# An antibody Fv against a Methanocella DUF2769 protein

The target was a DUF2769 domain-containing protein from Methanocella: MATPQENDENYNACICNGCPSFPGNDKKLYCARGKSDKKIVMEGCICPAGCPVYAQHKLRDMYYCINGKAK

The starting Fv, numbered sequentially along each chain: VH: QVQLQQSGPGLVKPSQTLSLTCGISGDSIKSIYDYWNWLRQSPSRGLEWLGRTLYFNEWLNDYAVSMKSRITINPDTSRNQFSLQLNSVTPEDTAVYYCARIDFELDRDHFLAFDVWGRGTLVTVSS VL: QSVLTQPPSASGTPGQRVTISCSGSSSIIRQPFVNWYQQVPGKPPKLLIYYSKKRTSGVSDRFSGSKSGTSASLAISGLQSEDEADYYCEAFDPKEYTYVFGGGTKLTVL

Predicted starting complex, target first:
């Protein structure tokens, strides 16, 4: 299990901006870039269900937007 | 639009391997927005997800925990299809088998849902 | 045990409103959304509702979905005989890393 890289391929595949918890007008790819600087209202996490970056890197946690980079 | 066409035998003997194929038209199996899935449905178990394959830099496969020891899903890029192999079948594997797509492209009217289904293949496991 | 629980049957008369519930463990039902499918006998499931409350193209506005706390609901208003079918909810279980379907609800239009 490895931290995803900050590259265009991962950024384009990231689905965080379709998540109900996404704060709007924010970075995405939190699993690689670290937690959001905005307040997150926890409305659920879609990463395990459908994120190809999550799948490829065999991530196991949720809410990287709150908790920070994948380890 | 996108259509899924299933093929494979409808009768399999116990202890043998169940093999099915799903052809894709109107989309590429290597599309980065699509997961290609196998499911099954029986009166006793209802709808069950078996596993999926997708291409993102490499082929990524995920299988239901209950199926991991017996299942293989193989993509075939040249034929734009993907297969299901289920080893060591028993009568409890009798079901209608479906292939289906999940699409994760945003702003679609089906985000992260099984939006396209094959017509189903009844597979009976019996001597 | 990843289980989504639905009533096994529901019924109504034409023109009425019927609600079908879907509940499960906190790990499943606390997911961001639940999907709903209609299945007519002899055919594959058909997507009705995704993202808990959004209708896919071609689905009547008589169908609506909602999700609150540990449960989700599908509502059918203006019930018609063609609505007689099986209905399934579905959600992803991140603990078991699997898609889970409810047991299904057989809707009868009286």
């Amino acid at each position: 299990m490895a931290t995803p890289q900050e590259n265009d391929e991962n950024y384009n595949a990231c689905i965080c901006n379709g998540c109900p918890s996404f704060p709007g007008n924010d970075k995405k790819l939190y699993c690689a870039r670290g937690k959001s600087d905005k307040k997150i209202v926890m409305e659920g996490c879609i990463c395990p269900a459908g994120c190809p970056v999550y799948a490829q890197h065999k991530l196991r946690d949720m809410y990287y937007c709150i908790n920070g980079k994948a380890k | 639009q996108v259509q899924l066409q299933q093929s494979g035998p409808g009768l399999v003997k116990p202890s043998q391997t169940l093999s099915l194929t799903c052809g894709i038209s109107g989309d590429s199996i290597k599309s980065i927005y699509d997961y290609w899935n196998w499911l099954r449905q029986s009166p006793s178990r209802g709808l069950e997800w078996l596993g999926r394959t997708l291409y993102f830099n490499e082929w990524l496969n995920d299988y239901a925990v209950s199926m991991k020891s017996r299942i293989t899903i193989n993509p075939d890029t040249s034929r734009n299809q993907f297969s299901l192999q289920l080893n060591s079948v028993t009568p409890e594997d009798t079901a209608v088998y479906y292939c289906a797509r999940i699409d994760f492209e945003l702003d679609r009217d089906h985000f992260l849902a099984f939006d396209v289904w094959g017509r189903g293949t009844l597979v009976t496991v019996s001597s | 045990q990843s289980v989504l629980t639905q009533p096994p049957s529901a019924s109504g008369t034409p023109g009425q409103r019927v609600t079908i519930s879907c509940s499960g463990s906190s790990s499943i039902i606390r997911q961001p959304f639940v999907n709903w499918y209609q299945q007519v006998p002899g055919k594959p499931p058909k997507l009705l509702i995704y993202y808990s409350k959004k209708r896919t193209s071609g689905v009547s506005d008589r169908f609506s979905g909602s999700k609150s706390g540990t449960s989700a609901s599908l509502a059918i208003s203006g019930l018609q005989s063609e609505d007689e079918a099986d209905y399934y909810c579905e959600a992803f279980d991140p603990k078991e890393y699997t898609y889970v379907f409810g047991g299904g609800t057989k809707l009868t239009v009286l």

All structures and binding changes described here were predicted by computation, not measured in the laboratory.

## CDR-H2 and the light-chain loops

Heavy-chain F56I/L60F replaced a ring lying against target E9, A13, P52, V53 and Q56, and a leucine touching target A55 and Q56. Of the mutant and the starting design, the initial reference, the better predicted binder was the reference. I56 reached only P52, F60 only Q56, and neighbouring hydrogen bonds to Q56 disappeared. Isoleucine probably could not span the ring's broad footprint.

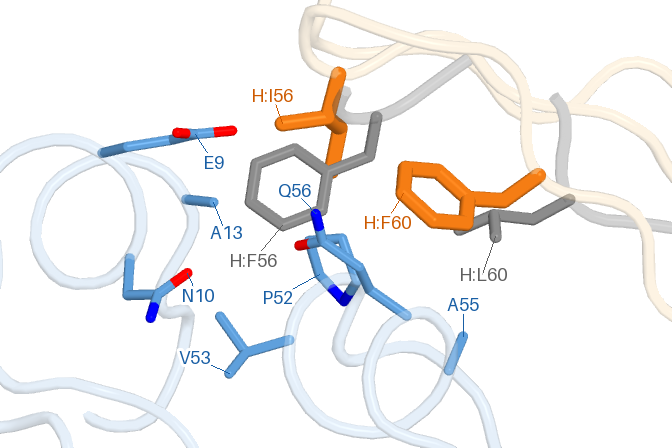
Heavy-chain F56I/L60F near target P52 and Q56, with old side chains gray, new ones orange and target residues blue. Each close-up shows one of several predicted models, with close polar atoms joined by dashes; the text counts only contacts that most of the models share.

Light-chain P94A shortened a residue resting against target P48 and M62. The model expected binding to hold, and the reference stayed. Alanine kept both contacts, suggesting that a small nonpolar group sufficed.

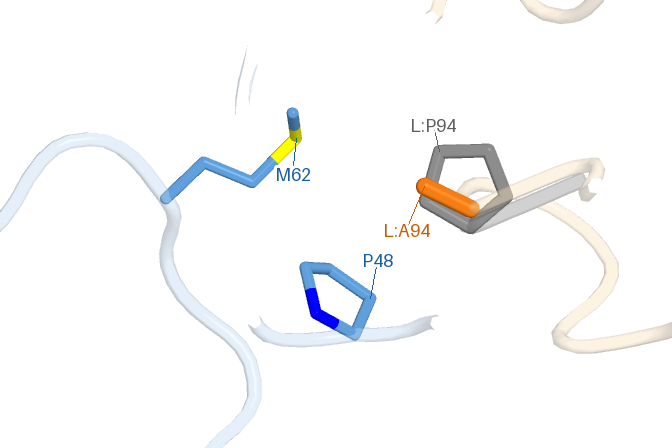
Light-chain P94A beside target P48 and M62.

Light-chain Y51D/F92R removed a tyrosine that touched target P20 and hydrogen-bonded to the G18 backbone, and a phenylalanine covering target P48 and A49. The mutant was predicted to bind far more weakly. It could not be placed reliably on the target; charges may have been costly against these nonpolar patches.

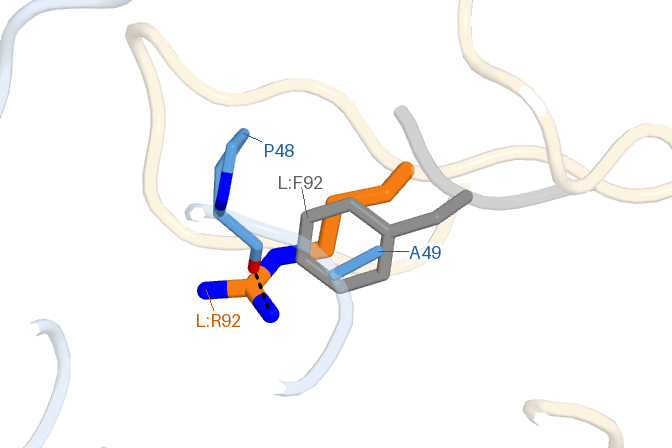
Light-chain F92R beside target P48 and A49.

## CDR-H3 and its neighbours

In heavy-chain R52Y/F104M, the original arginine hydrogen-bonded to the target's A49 backbone, and the phenylalanine met target I15 and P52. Predicted binding was on par with the reference, which was retained. Y52 only grazed A55, while M104 lay against G50 and P52. The arginine's bond was apparently dispensable in this combination.

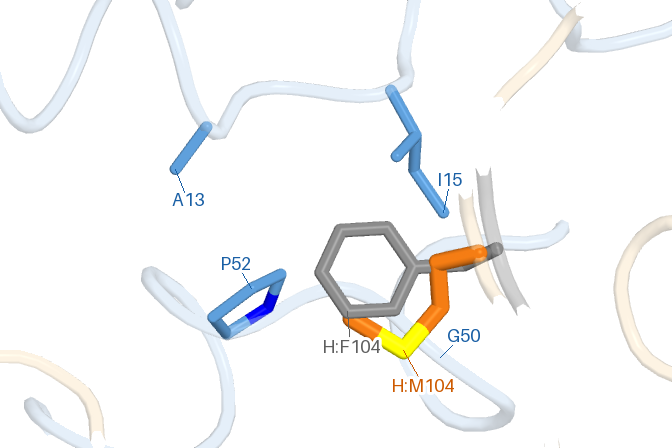
Heavy-chain F104M among target A13, I15, G50 and P52.

Light-chain P32G removed a ring contacting target P20, G44, C45 and I46. The mutant was predicted to bind more tightly, and it became the reference. Glycine made little contact, but adjacent light-chain Q31 formed a backbone-to-backbone hydrogen bond with target C45 and leaned against M62. Releasing proline's constraint plausibly let the loop settle, outweighing contacts lost elsewhere.

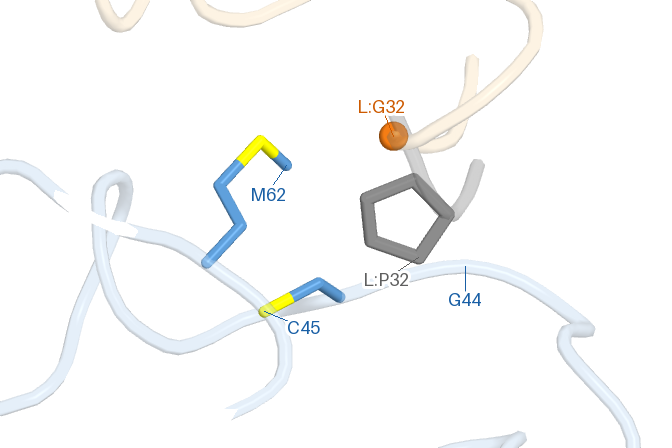
Light-chain P32G near target G44, C45 and M62, with the old binder laid onto the new pose.

Heavy-chain F104V and light-chain F92N together replaced rings that touched, respectively, target I15, G18 and I46, and target P48 and A49. Between mutant and reference, the prediction favored the reference. V104 met only G50, while N92 kept its neighbours but offered them a polar amide. Heavy-chain Y33 and R52 lost hydrogen bonds to the target backbone. Either substitution could have been responsible.

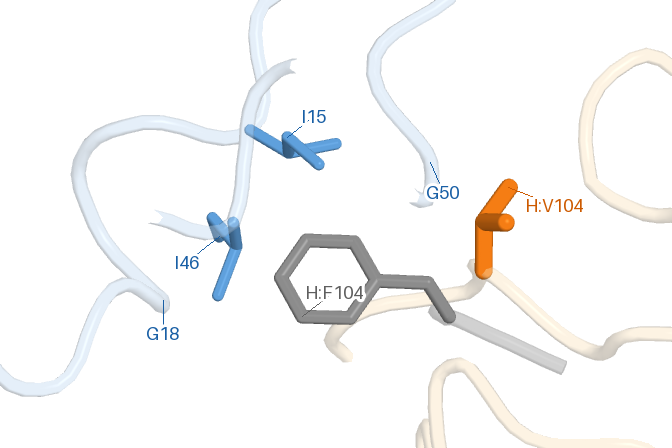
Heavy-chain F104V with target I15, G18, I46 and G50.

Heavy-chain L54F/L112V changed one leucine with no stable target contact and another touching target I46, A49 and G50. Binding was expected to rise, and this mutant became the reference. F54 reached P52 and A55, while V112 retained A49 and G50. The larger ring may have filled unused space, although neither substitution was tested alone.

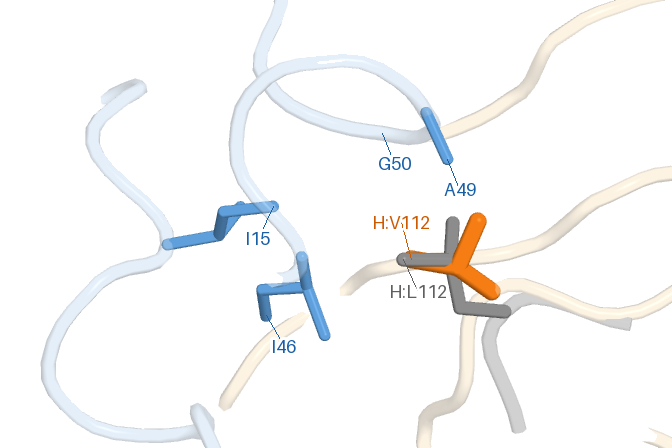
Heavy-chain L112V with target I15, I46, A49 and G50.

Heavy-chain F104P/L106P altered residues then touching target I15 and P52, and target N17, respectively. The mutant was predicted to bind more strongly and was carried forward. P104 kept I15, P106 spread across I15, N17 and G18, and heavy-chain Y33 regained its bond to the target's N12 backbone while contacting A13 and I15. Together, the prolines perhaps stiffened CDR-H3 in a complementary shape.

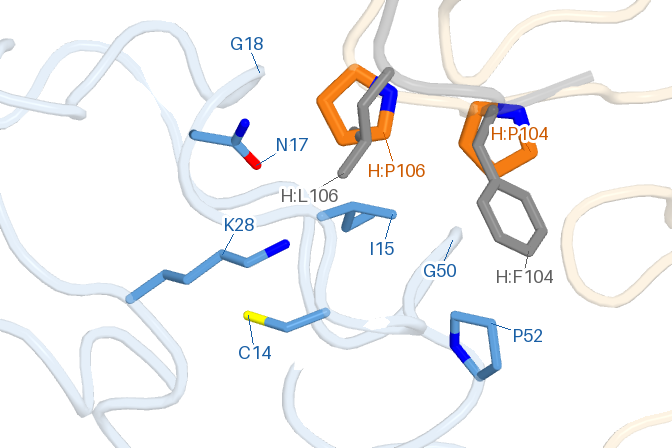
Heavy-chain F104P/L106P near target I15, N17 and G18.

Heavy-chain P104I and light-chain S27T jointly replaced the proline against target I15 and a serine skimming target M62. In computed binding, the pair made the mutant inferior to the reference. T27 remained marginal, whereas I104 shifted to G50 and P52, and heavy-chain Y33 lost its hold on target N12, A13 and I15. A changed CDR-H3 shape seemed the likelier cause.

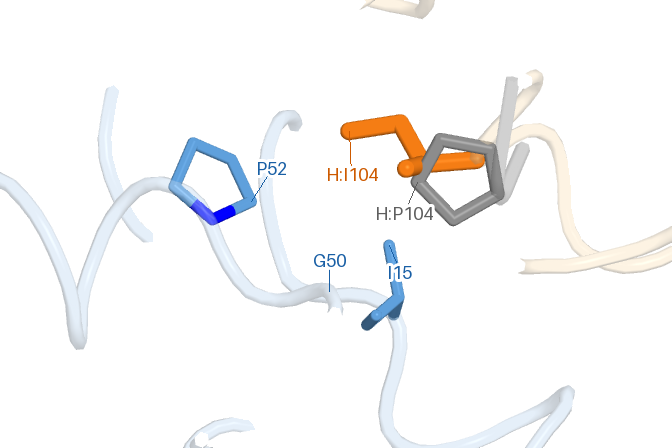
Heavy-chain P104I with target I15, G50 and P52.

Heavy-chain F54L/V112N exchanged a ring beside target A55 and a valine against target I46, A49 and G50. The mutant was expected to bind more loosely. L54 moved to P52, and N112 kept only I46. An amide probably suited this nonpolar patch poorly, though losing the ring may also have mattered.

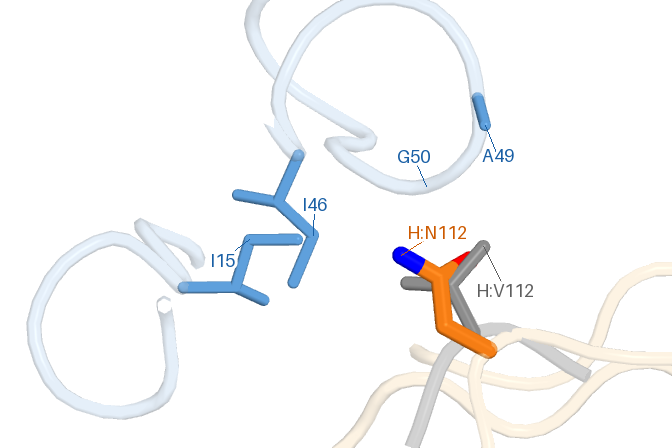
Heavy-chain V112N with target I15, I46, A49 and G50.

## Around the target's 48–56 helix

Heavy-chain R52V removed the hydrogen-bond donor to the target's A49 backbone. Of the two designs, the reference was by far the better predicted binder. Valine made no lasting contact, and light-chain F33 and Y97 lost target A49 and Y54, respectively. Since tyrosine had been tolerated in an earlier pair without that bond, lost bulk may have mattered as well.

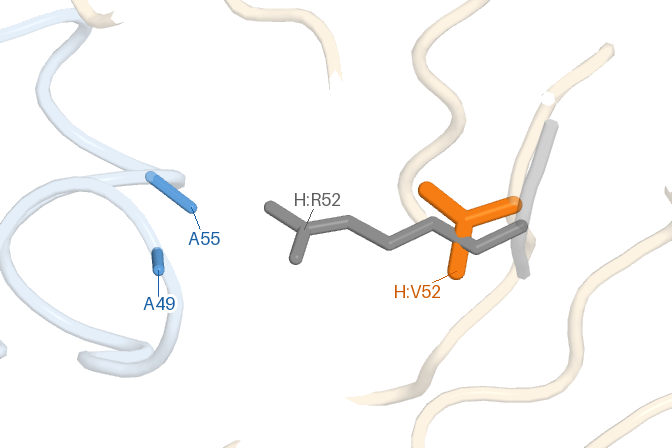
Heavy-chain R52V near target A49 and A55.

Heavy-chain I32L/F56I changed an isoleucine touching target A13 and the ring spanning target E9, A13, P52, V53 and Q56. The model expected binding to fall sharply. L32 lost contact, I56 retained only P52 and Q56, and heavy-chain R52 lost its hydrogen bond. Both substitutions withdrew from A13, probably loosening that edge of the interface.

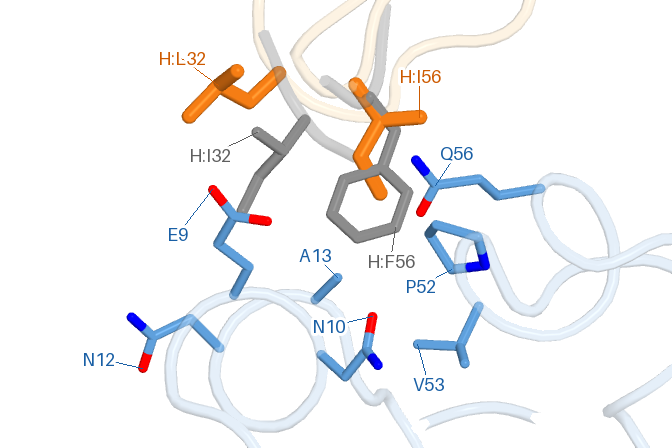
Heavy-chain I32L/F56I near target A13, P52, V53 and Q56.

Light-chain Y97K replaced a ring resting against target Y54. The mutant was predicted to bind about as strongly as before and was not adopted. Lysine hydrogen-bonded to the target's L59 backbone, perhaps offsetting the lost aromatic contact.

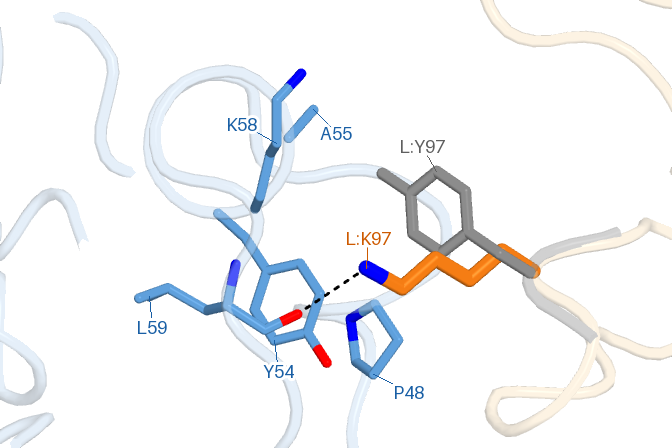
Light-chain Y97K near target Y54 and L59.

Heavy-chain Y35D came with light-chain Y51V. The first tyrosine covered target G50 and hydrogen-bonded to its backbone; the second touched target P20 and I46. In predicted binding, the mutant was inferior to the reference. D35 lost contact and V51 kept only P20, suggesting that shorter side chains left gaps.

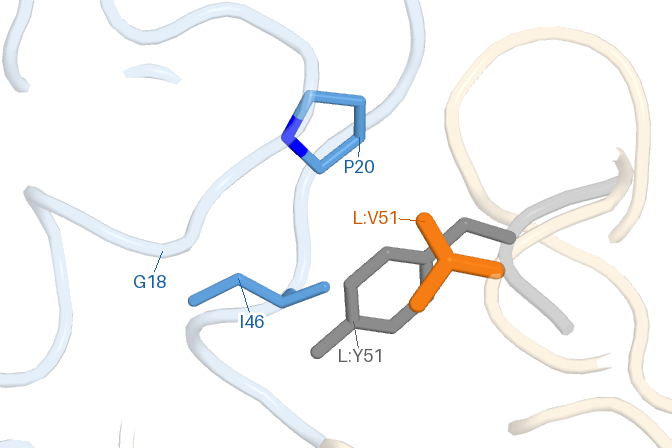
Light-chain Y51V with target G18, P20 and I46.

Heavy-chain Y35L changed that same tyrosine over target G50 on its own. The mutant was expected to bind as before, leaving the reference in place. Leucine covered G50 without a hydrogen bond, so nonpolar contact appeared sufficient.

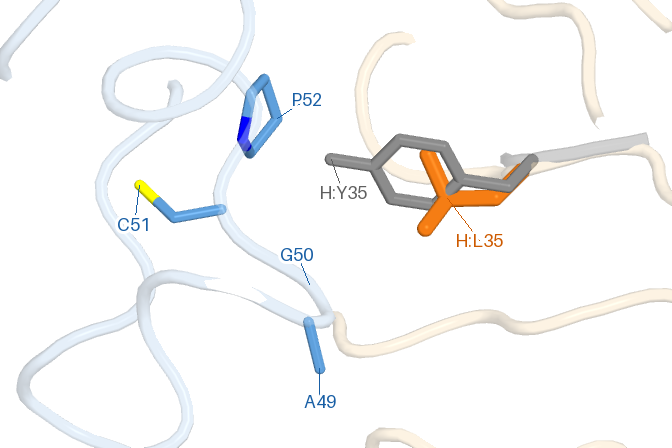
Heavy-chain Y35L beside target A49, G50, C51 and P52.

Heavy-chain Y35F/N57G removed the hydroxyl bonded to target G50 and an amide bonded to target Q56. Of the two, the reference was the better predicted binder. F35 touched G50 and P52, but G57 made no stable contact, and heavy-chain E58 also lost its bond to Q56. Because leucine had shown the hydroxyl to be expendable, N57G was the likelier cause.

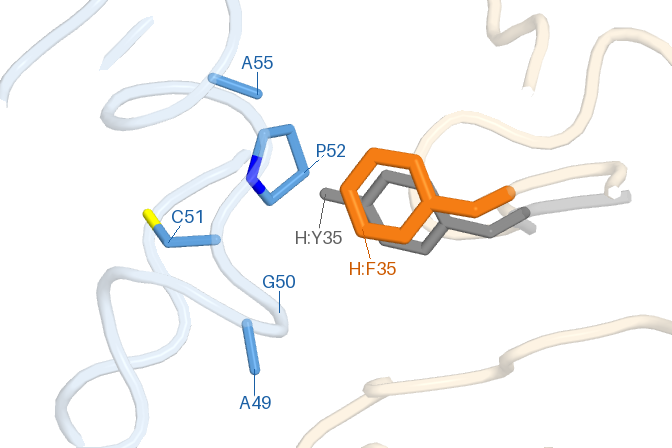
Heavy-chain Y35F beside target G50 and P52.

Heavy-chain F56L and light-chain F33H together replaced the ring spanning target E9, A13, P52, V53 and Q56, and another against target C45, I46 and A49. Binding was expected to fall. L56 lost E9 and V53, while H33 turned toward P20 and G44, bonding to the G44 backbone. That bond apparently did not repay the nonpolar contacts surrendered at both sites.

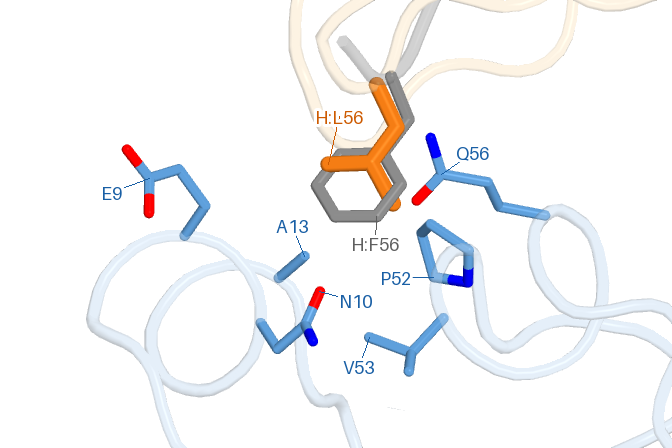
Heavy-chain F56L near target E9, A13, P52, V53 and Q56.

## What the target asked of a binder

The best design combined light-chain P32G with heavy-chain L54F/F104P/L106P/L112V. Its interface was modelled confidently, and it was predicted to bind far better than the starting Fv.

Its sequence was: VH: QVQLQQSGPGLVKPSQTLSLTCGISGDSIKSIYDYWNWLRQSPSRGLEWLGRTFYFNEWLNDYAVSMKSRITINPDTSRNQFSLQLNSVTPEDTAVYYCARIDPEPDRDHFVAFDVWGRGTLVTVSS VL: QSVLTQPPSASGTPGQRVTISCSGSSSIIRQGFVNWYQQVPGKPPKLLIYYSKKRTSGVSDRFSGSKSGTSASLAISGLQSEDEADYYCEAFDPKEYTYVFGGGTKLTVL

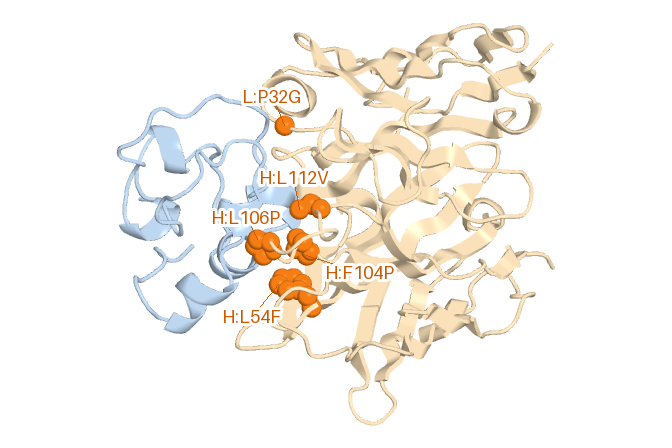
The final complex, with the target pale blue, the binder pale orange and side chains differing from the start as orange spheres.

The predictions favored broad nonpolar coverage of the target, with hydrogen bonds to its exposed backbone and Q56. In the heavy chain, that meant F56 bridging the helices at target A13 and P52, F54 beside A55, prolines 104 and 106 along I15 to G18, and nonpolar V112 over I46, A49 and G50. It also meant bulky arginine, or possibly tyrosine, at 52, tyrosine or leucine at 35 over G50, and polar N57 and E58 facing Q56.

In the light chain, the predictions favored glycine at 32, apparently freeing Q31 to pair with the target's C45 backbone, and aromatic residues at 33, 51 and 92 against the nonpolar surface around P20, I46, P48 and A49. Position 94 tolerated alanine, and 97 lysine.

The predictions disfavored valine at heavy-chain 52, aliphatic replacements for heavy-chain F56, β-branched residues at heavy-chain 104, and charged or polar groups against the nonpolar patches. Only the first was tested alone; the others rested on paired substitutions.